# Recognizing a strand edge and a helical face on FliL

A site built from both strands and helices poses a mixed chemical problem. Backbone groups need hydrogen-bond partners, nonpolar side chains need cover, and the charges among them need water or a counter-charge. Here an antibody Fv faces such a site on FliL, a bacterial flagellar protein.

Target sequence: MVNLARSGRILQTDMVFEGAHAETAESLKVIRPKVQHALILILSAETPESLQTLEGKEALAQRIRKALNALLKEDEKSGVKEVLFTNFIMQ

Starting Fv: VH: EVQLLESGGGLVQPGGSLRLSCAASGFTIDDYAMAWVRQAPGKGLEWVSRIYPDGGYTHYADSVKGRFTISRDNSKNTLYLQMNSLRAEDTAVYYCAGSRAWNLFIFFPAFGGDGLHWGQGTLVTVSS VL: DIQMTQSPSSLSASVGDRVTITCRASQSVDKLLAWYQQKPGKAPKLLIYKASSLQTGVPSRFSGSGSGTEFSLTISGLQPDDFATYYCQQLYNNPQTFGQGTKVEIK

A model of the two together, with the target as the first chain:
Amino acid sequence: MVNLARSGRILQTDMVFEGAHAETAESLKVIRPKVQHALILILSAETPESLQTLEGKEALAQRIRKALNALLKEDEKSGVKEVLFTNFIMQ
Amino acid sequence: EVQLLESGGGLVQPGGSLRLSCAASGFTIDDYAMAWVRQAPGKGLEWVSRIYPDGGYTHYADSVKGRFTISRDNSKNTLYLQMNSLRAEDTAVYYCAGSRAWNLFIFFPAFGGDGLHWGQGTLVTVSS
Amino acid sequence: DIQMTQSPSSLSASVGDRVTITCRASQSVDKLLAWYQQKPGKAPKLLIYKASSLQTGVPSRFSGSGSGTEFSLTISGLQPDDFATYYCQQLYNNPQTFGQGTKVEIK
Repeated sequence: MVNLARSGRILQTDMVFEGAHAETAESLKVIRPKVQHALILILSAETPESLQTLEGKEALAQRIRKALNALLKEDEKSGVKEVLFTNFIMQ
Repeated sequence: EVQLLESGGGLVQPGGSLRLSCAASGFTIDDYAMAWVRQAPGKGLEWVSRIYPDGGYTHYADSVKGRFTISRDNSKNTLYLQMNSLRAEDTAVYYCAGSRAWNLFIFFPAFGGDGLHWGQGTLVTVSS
Repeated sequence: DIQMTQSPSSLSASVGDRVTITCRASQSVDKLLAWYQQKPGKAPKLLIYKASSLQTGVPSRFSGSGSGTEFSLTISGLQPDDFATYYCQQLYNNPQTFGQGTKVEIK
């Protein structure tokens, strides 16, 4: 759970990562603390208003993808290709 | 070779109990969200239950909630389904399935089609 | 729960035909939609993931399209091996529900 932009609104979501290689998941696992830290910072900066639209969710997914690839020192062709949300609940 | 192998099916009377197992080989389930999917004879696929990699999050279809318990033992590379208070409508082939995931906070990575595995199924018959 | 409705329930077609199966979700599932092929006595086989991405090893005559609430699976140039039942599944929310299936019979 993450408090959105100190709004009192809470985000619960799962994420689906598609990697370019089977090894992408293992690479993310090796740096799990850095991944968790980056995700908290990115999600905590989001506003409830931005996440109520398809465009806002897509923009968030792209920011997460870029952040994960920066941590891996990869790009979308060699690292994380796509980020999608499942079980997306905002309360 | 990647394999999921279900076992523990059989004939059981209504109100009875049965425990299904799903043994994985060729990969470790540590990084997989695991699920049970069932198919009654001549019918379609029905999602039953899902468990996340660390076992901390479980989800059930309404039709089985309170009667079935999904669990995992990552050290044995095995998924379980405890089925209690069985009914005739629980008669089905039960498939084990796994998709790549790992737990962070509330986030799951899943890897597209190359991270999805299905078992061959085990038959459960609930009949007098 | 998200309800997935497939149509048609069954169809018959000749080898070489183009067939289209549709799947409608009761609410948006984004593009988190998979298509499976199942033959009698076998486990389902993944054909399409993320609505339109072809699984490795699946013939290119299979294609998927759609997003949100409406999706389709198309088989271009139906082959005898394509006799099967096809299912859609949404992966957007738990429970990750399936459509009721579409049986494809080859004349």

Every structure and outcome here reflects a prediction model's picture of the interface, and none is an experimental measurement. H: and L: mark the antibody's heavy and light chains, each numbered sequentially; residues without a prefix belong to FliL. Each variant is compared with the parent, the best design so far.

## The CDR-H3 loop

The first variant is H:W102L/H:N103Y. The tryptophan rests on helical L28 and R32, while the asparagine only grazes R32. The pair is predicted to be neutral, and the starting design remains the parent. Leucine keeps the tryptophan's partners and adds K29, whereas tyrosine finds no lasting contact. A smaller nonpolar group can apparently cover these side chains too.

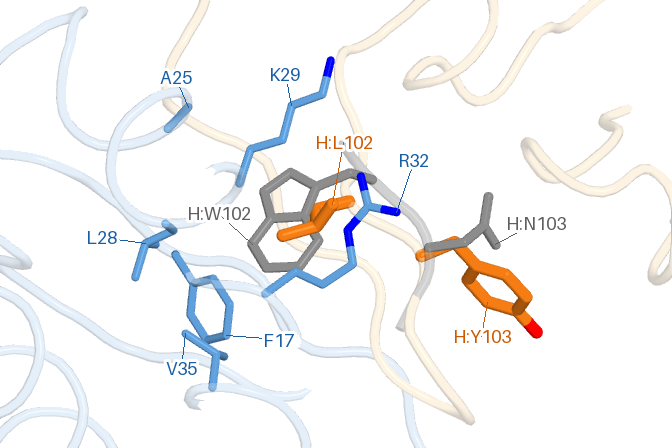
H:W102L/H:N103Y near L28, K29 and R32, with old side chains gray, new ones orange and target residues blue. Here and below, any dashes link polar atoms that lie close in one sampled model; the description keeps to bonds found in a majority of the models.

H:A110S adds a hydroxyl to an alanine that brushes the strand residue F17. This change is predicted to be neutral. Serine lies against E18, H:I106 gains a backbone hydrogen bond to M15, and H:F107 replaces H:P109 on F17. The loop seems to rearrange without net gain.

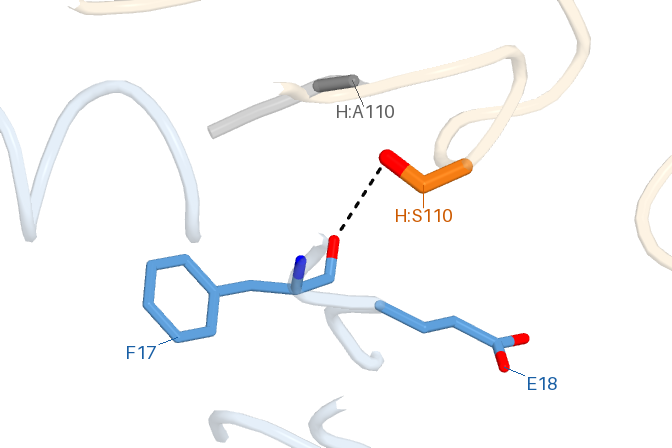
H:A110S beside F17 and E18, with the parent overlaid on the variant's pose.

H:I106K puts a charge in place of an isoleucine with no persistent target contact. It is predicted to be deleterious and is dropped. The variant cannot be placed with confidence, so any explanation is tentative, but lysine may be costly to bring near the nonpolar parts of this site.

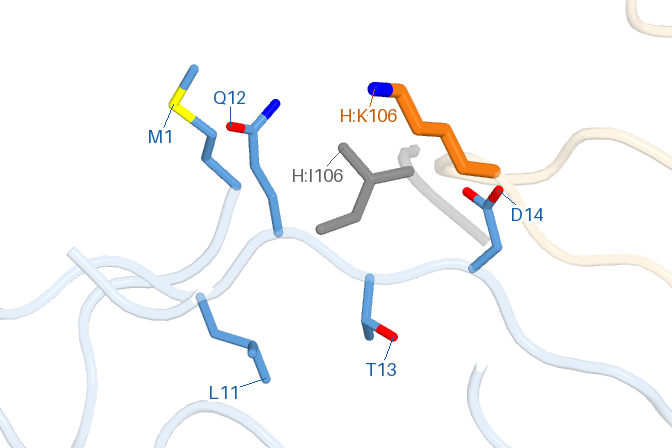
H:I106K overlaid on the parent's pose, near L11, T13 and D14.

H:I106F/H:F107I swaps that isoleucine with its neighbor, a phenylalanine lying on M15. The prediction is neutral. H:F106 reaches F17, V35, Q36 and L39, and H:I107 touches D14 and bonds to the M15 backbone. H:F105 loses I40, however, which may offset the gains.

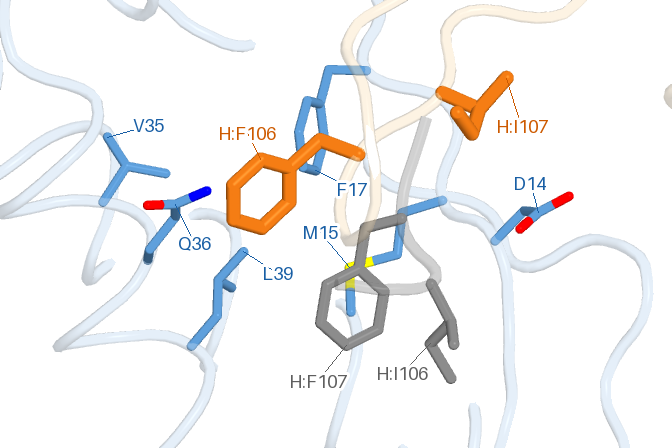
H:I106F/H:F107I among D14, M15, F17 and L39, with the parent overlaid.

H:F108Y alters a ring that has only slight contact with M15. The added hydroxyl is predicted to be neutral. The residue now forms backbone hydrogen bonds with M15 and F17, but these do not use the hydroxyl and bring no evident advantage.

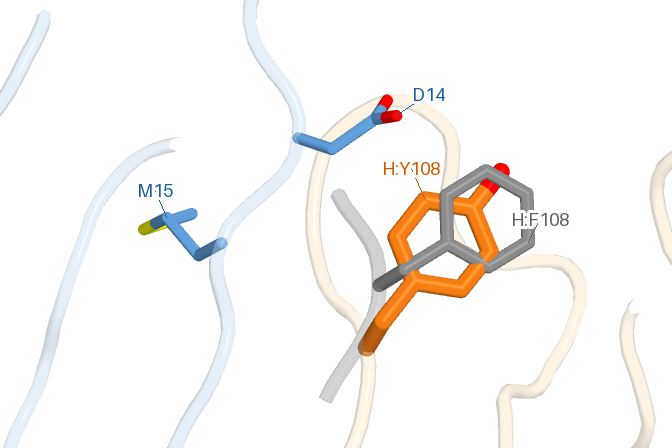
H:F108Y next to D14 and M15.

H:F105W enlarges the aromatic residue that sits on helical I40. This variant, too, is predicted to be neutral. Tryptophan contacts M15, L39 and L43 instead, plausibly trading one hydrophobic patch for a comparable one.

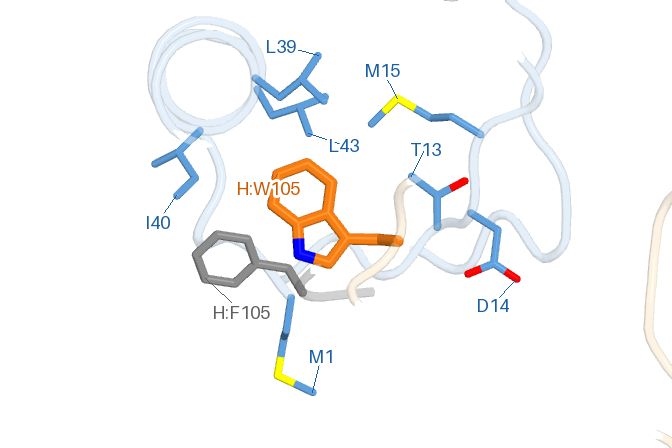
H:F105W near M15, L39, I40 and L43, with the parent overlaid.

H:I106L/H:A110P changes the unengaged isoleucine and the alanine skimming F17. Together they are predicted to be neutral. Leucine reaches F17 and L39, but proline holds no contact, and packing is lost between H:D31 and K29 and between H:F105 and I40. Gains and losses appear to cancel.

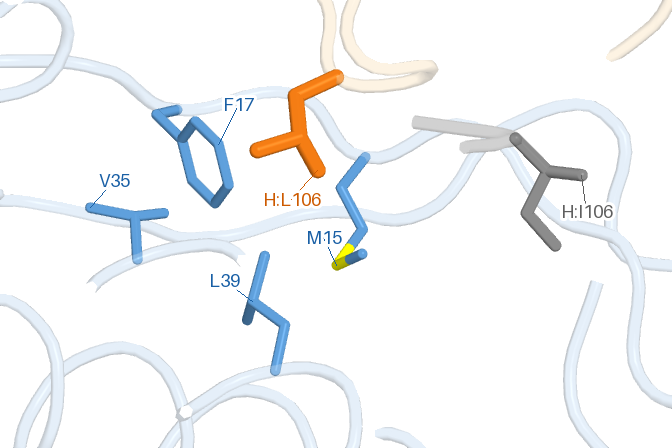
H:I106L near F17, V35 and L39, with the parent overlaid.

## The light chain and the strand residues

L:K50E reverses the charge of a CDR-L2 lysine that forms salt bridges with E18 and E82. The reversal is predicted to be strongly deleterious and is discarded. No reliable pose emerges. The likely cause is electrostatic: a carboxylate facing these glutamates turns attraction into repulsion.

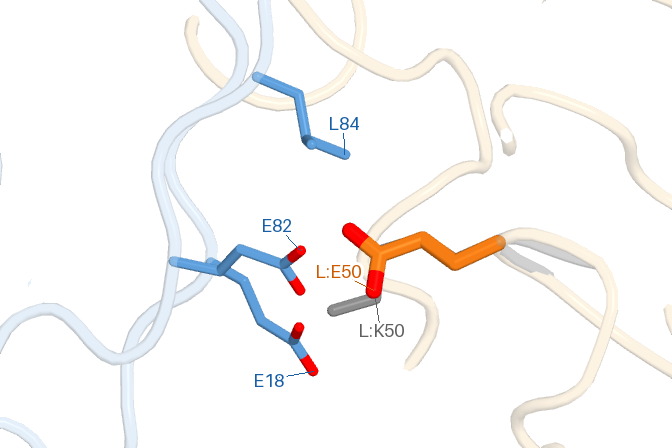
L:K50E overlaid on the parent's pose, beside E18, E82 and L84.

L:Y92N replaces a CDR-L3 tyrosine whose backbone hydrogen-bonds to that of the loop residue N87. This change is predicted to be strongly deleterious, and the pose becomes uncertain. Asparagine could make the same backbone bond, so the contacts do not explain the loss. Perhaps a bulky, largely nonpolar side chain helps hold the loop in position.

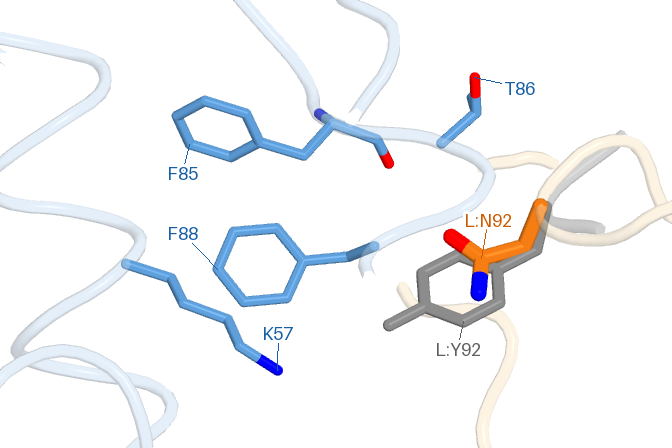
L:Y92N overlaid on the parent's pose, near F85, T86 and F88.

H:W102D/L:Y92L changes the same tyrosine along with the tryptophan on L28 and R32. The combination is predicted to be neutral, so the parent stands. Aspartate forms a salt bridge with R32 and H:R50 gains one with D14, while L:L32 loses T86. Leucine preserves the N87 backbone bond, consistent with position 92 needing nonpolar bulk, although the heavy-chain change could mask a cost.

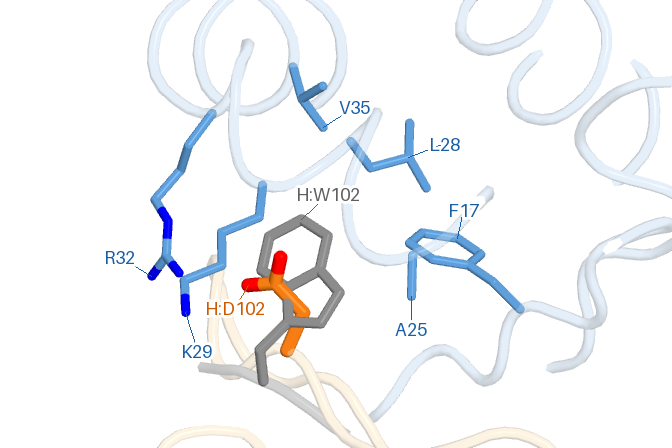
H:W102D near L28, K29 and R32.

## CDR-H3 between strand and helix

H:F108V trims the ring that grazes M15 to a short, branched side chain. The result is predicted to be neutral. Valine makes only light contact with M15 and V16, and H:F107 picks up F17, suggesting that the ring contributes little in this parent.

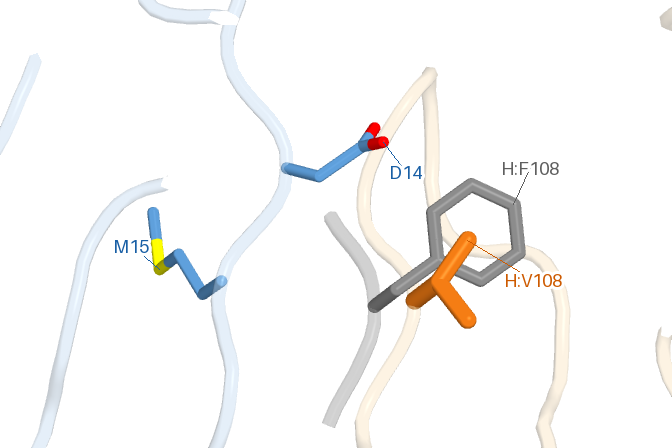
H:F108V next to D14 and M15.

H:F108A reduces the same lightly engaged ring to a methyl group. Again the change is predicted to be neutral. Alanine skims V16, F17 and E18, while H:I106 and H:F107 gain contacts along the strand. Neighboring residues seem able to compensate.

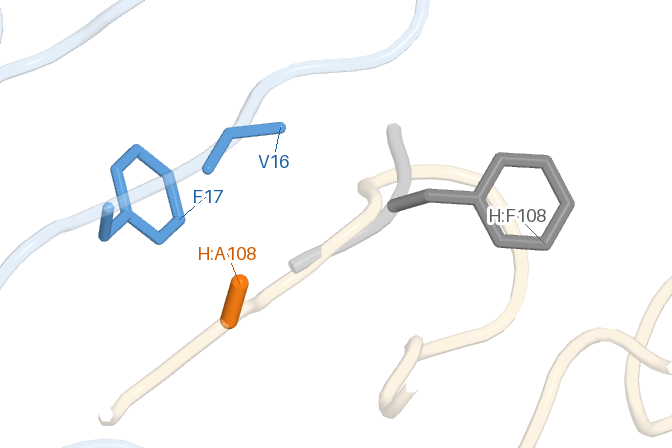
H:F108A beside V16 and F17, with the parent overlaid.

H:R100A/H:F105L shortens an arginine that brushes A25 and the phenylalanine on I40. The pair is predicted to be deleterious and is not kept. No dependable pose is obtained. Either the lost charge or the reduced hydrophobic cover could be responsible, and this variant cannot separate them.

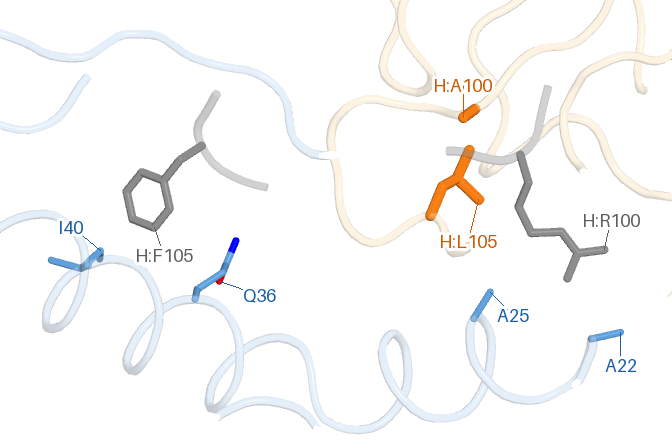
H:R100A/H:F105L overlaid on the parent's pose, near A25, Q36 and I40.

H:P109E replaces a proline that lies against F17. The change is predicted to be beneficial, and this variant becomes the parent. Glutamate only grazes V16, F17 and A25, with no salt bridge, while H:W102 gains F17. The benefit may come from removing proline, which restricts the backbone and lacks the amide hydrogen used in strand pairing.

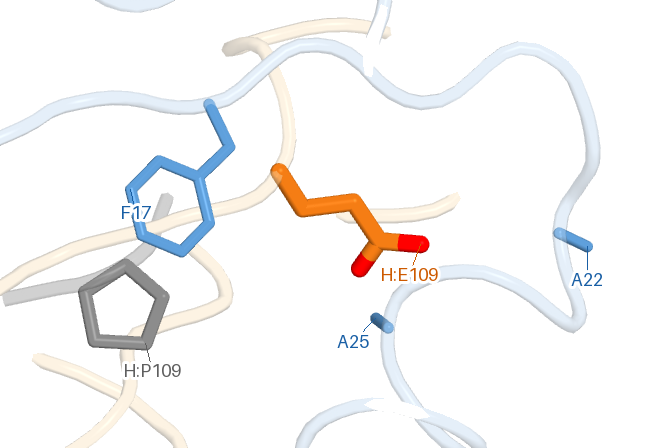
H:P109E near F17, A22 and A25, with the parent overlaid.

Next comes H:R100K/H:F107L. In the new parent, the arginine has no stable contact, and the phenylalanine lies on D14 and M15 and bonds to the M15 backbone. The pair is predicted to be beneficial and is carried forward. Lysine touches A25 and forms a salt bridge with E26. Leucine keeps the M15 bond and adds one from its backbone to D14, while H:I106 reaches T13 and H:F108 settles on M15 and L28. The loop appears better seated, though neither change can be credited alone.

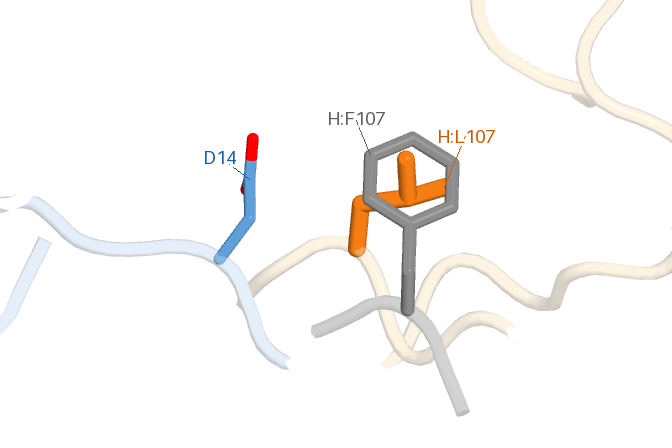
H:F107L beside D14, with the parent overlaid.

H:F111L alters a residue that now rests on V16 and pairs with the F17 backbone. This change is also predicted to be beneficial and joins the parent. Leucine retains those contacts and packs against F17 as well, and L:S53 gains a hydrogen bond to E18. The improvement comes even though H:K100 loses A25 and E26 and H:E109 loses its packing on V16. A smaller side chain may let both chains fit the strand more closely.

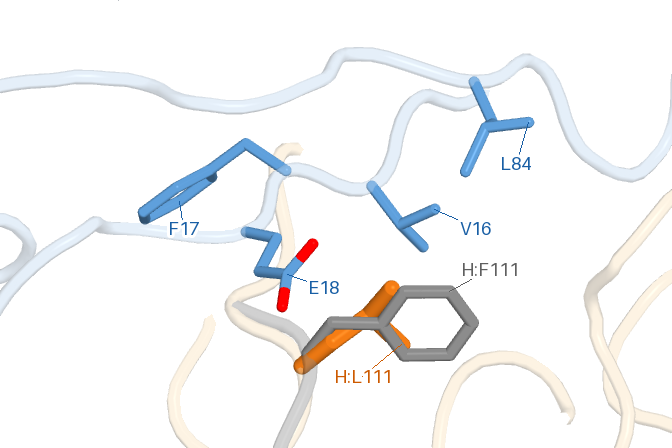
H:F111L among V16, F17, E18 and L84.

## Polar contacts flanking CDR-H3

L:N93H replaces an asparagine whose side chain hydrogen-bonds to the N87 backbone. It is predicted to be strongly deleterious, and the parent is retained. Histidine still bonds to N87 and touches I89, but the bond to the target backbone is gone, as are L:K50's packing on E18 and L:S53's hydrogen bond to it. The larger ring probably shifts the light chain.

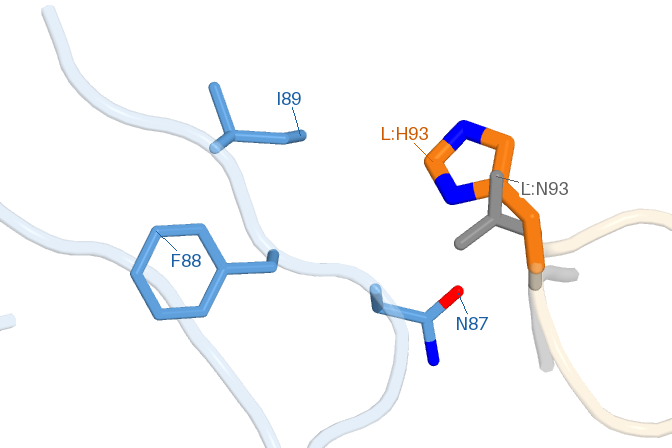
L:N93H beside N87, F88 and I89.

H:Y52L/H:L104M changes a CDR-H2 tyrosine that covers and hydrogen-bonds to D14, and a leucine lying on R32, V35 and Q36. The pair is predicted to be strongly deleterious and is set aside. Methionine keeps the helical contacts, but H:L52 no longer engages the target. L:K50 also loses its packing on E18, although the salt bridge from H:K100 to E26 returns. Losing the tyrosine is the likelier cause, but neither change is tested alone.

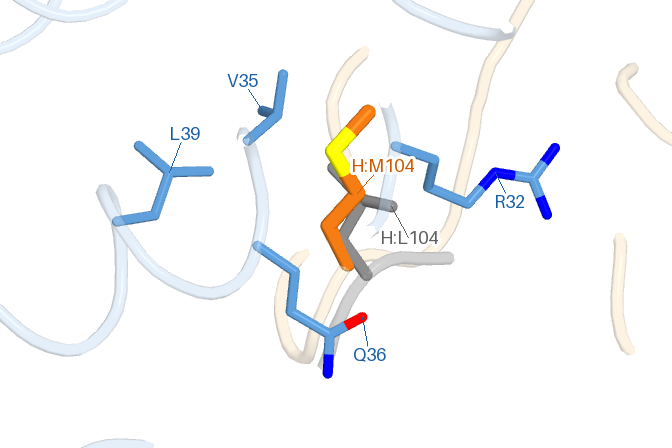
H:L104M against R32, V35, Q36 and L39.

## The assembled interface

The best design carries H:R100K/H:F107L/H:P109E/H:F111L. Its interface is modelled with confidence, and it is predicted to be a large improvement on the start.

Final Fv: VH: EVQLLESGGGLVQPGGSLRLSCAASGFTIDDYAMAWVRQAPGKGLEWVSRIYPDGGYTHYADSVKGRFTISRDNSKNTLYLQMNSLRAEDTAVYYCAGSKAWNLFILFEALGGDGLHWGQGTLVTVSS VL: DIQMTQSPSSLSASVGDRVTITCRASQSVDKLLAWYQQKPGKAPKLLIYKASSLQTGVPSRFSGSGSGTEFSLTISGLQPDDFATYYCQQLYNNPQTFGQGTKVEIK

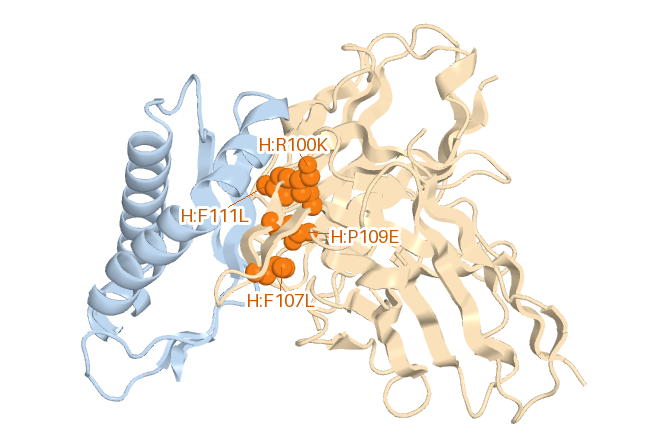
The final complex, with FliL pale blue, the Fv pale orange and side chains that differ from the start as orange spheres.

The predictions favor a CDR-H3 that pairs with the backbone of M15 and F17, here through H:L107, H:E109 and H:L111. Leucine suits position 111, and glutamate outperforms proline at 109, possibly by freeing the backbone. Nonpolar side chains at H:102, H:104, H:105 and H:108 cover the helical face from L28 to L43. That face appears tolerant: several replacements at H:102, H:105 and H:108 are neutral in the starting design, and extra contacts alone bring no advantage.

The polar contacts look more exacting. The predictions favor lysine at L:50 against E18 and E82, asparagine at L:93 for the N87 backbone, and a bulky, largely nonpolar residue at L:92. Less directly, they support tyrosine at H:52 against D14. They argue against an acid at L:50, asparagine at L:92, histidine at L:93, lysine at H:106, and shortening H:100 and H:105 together.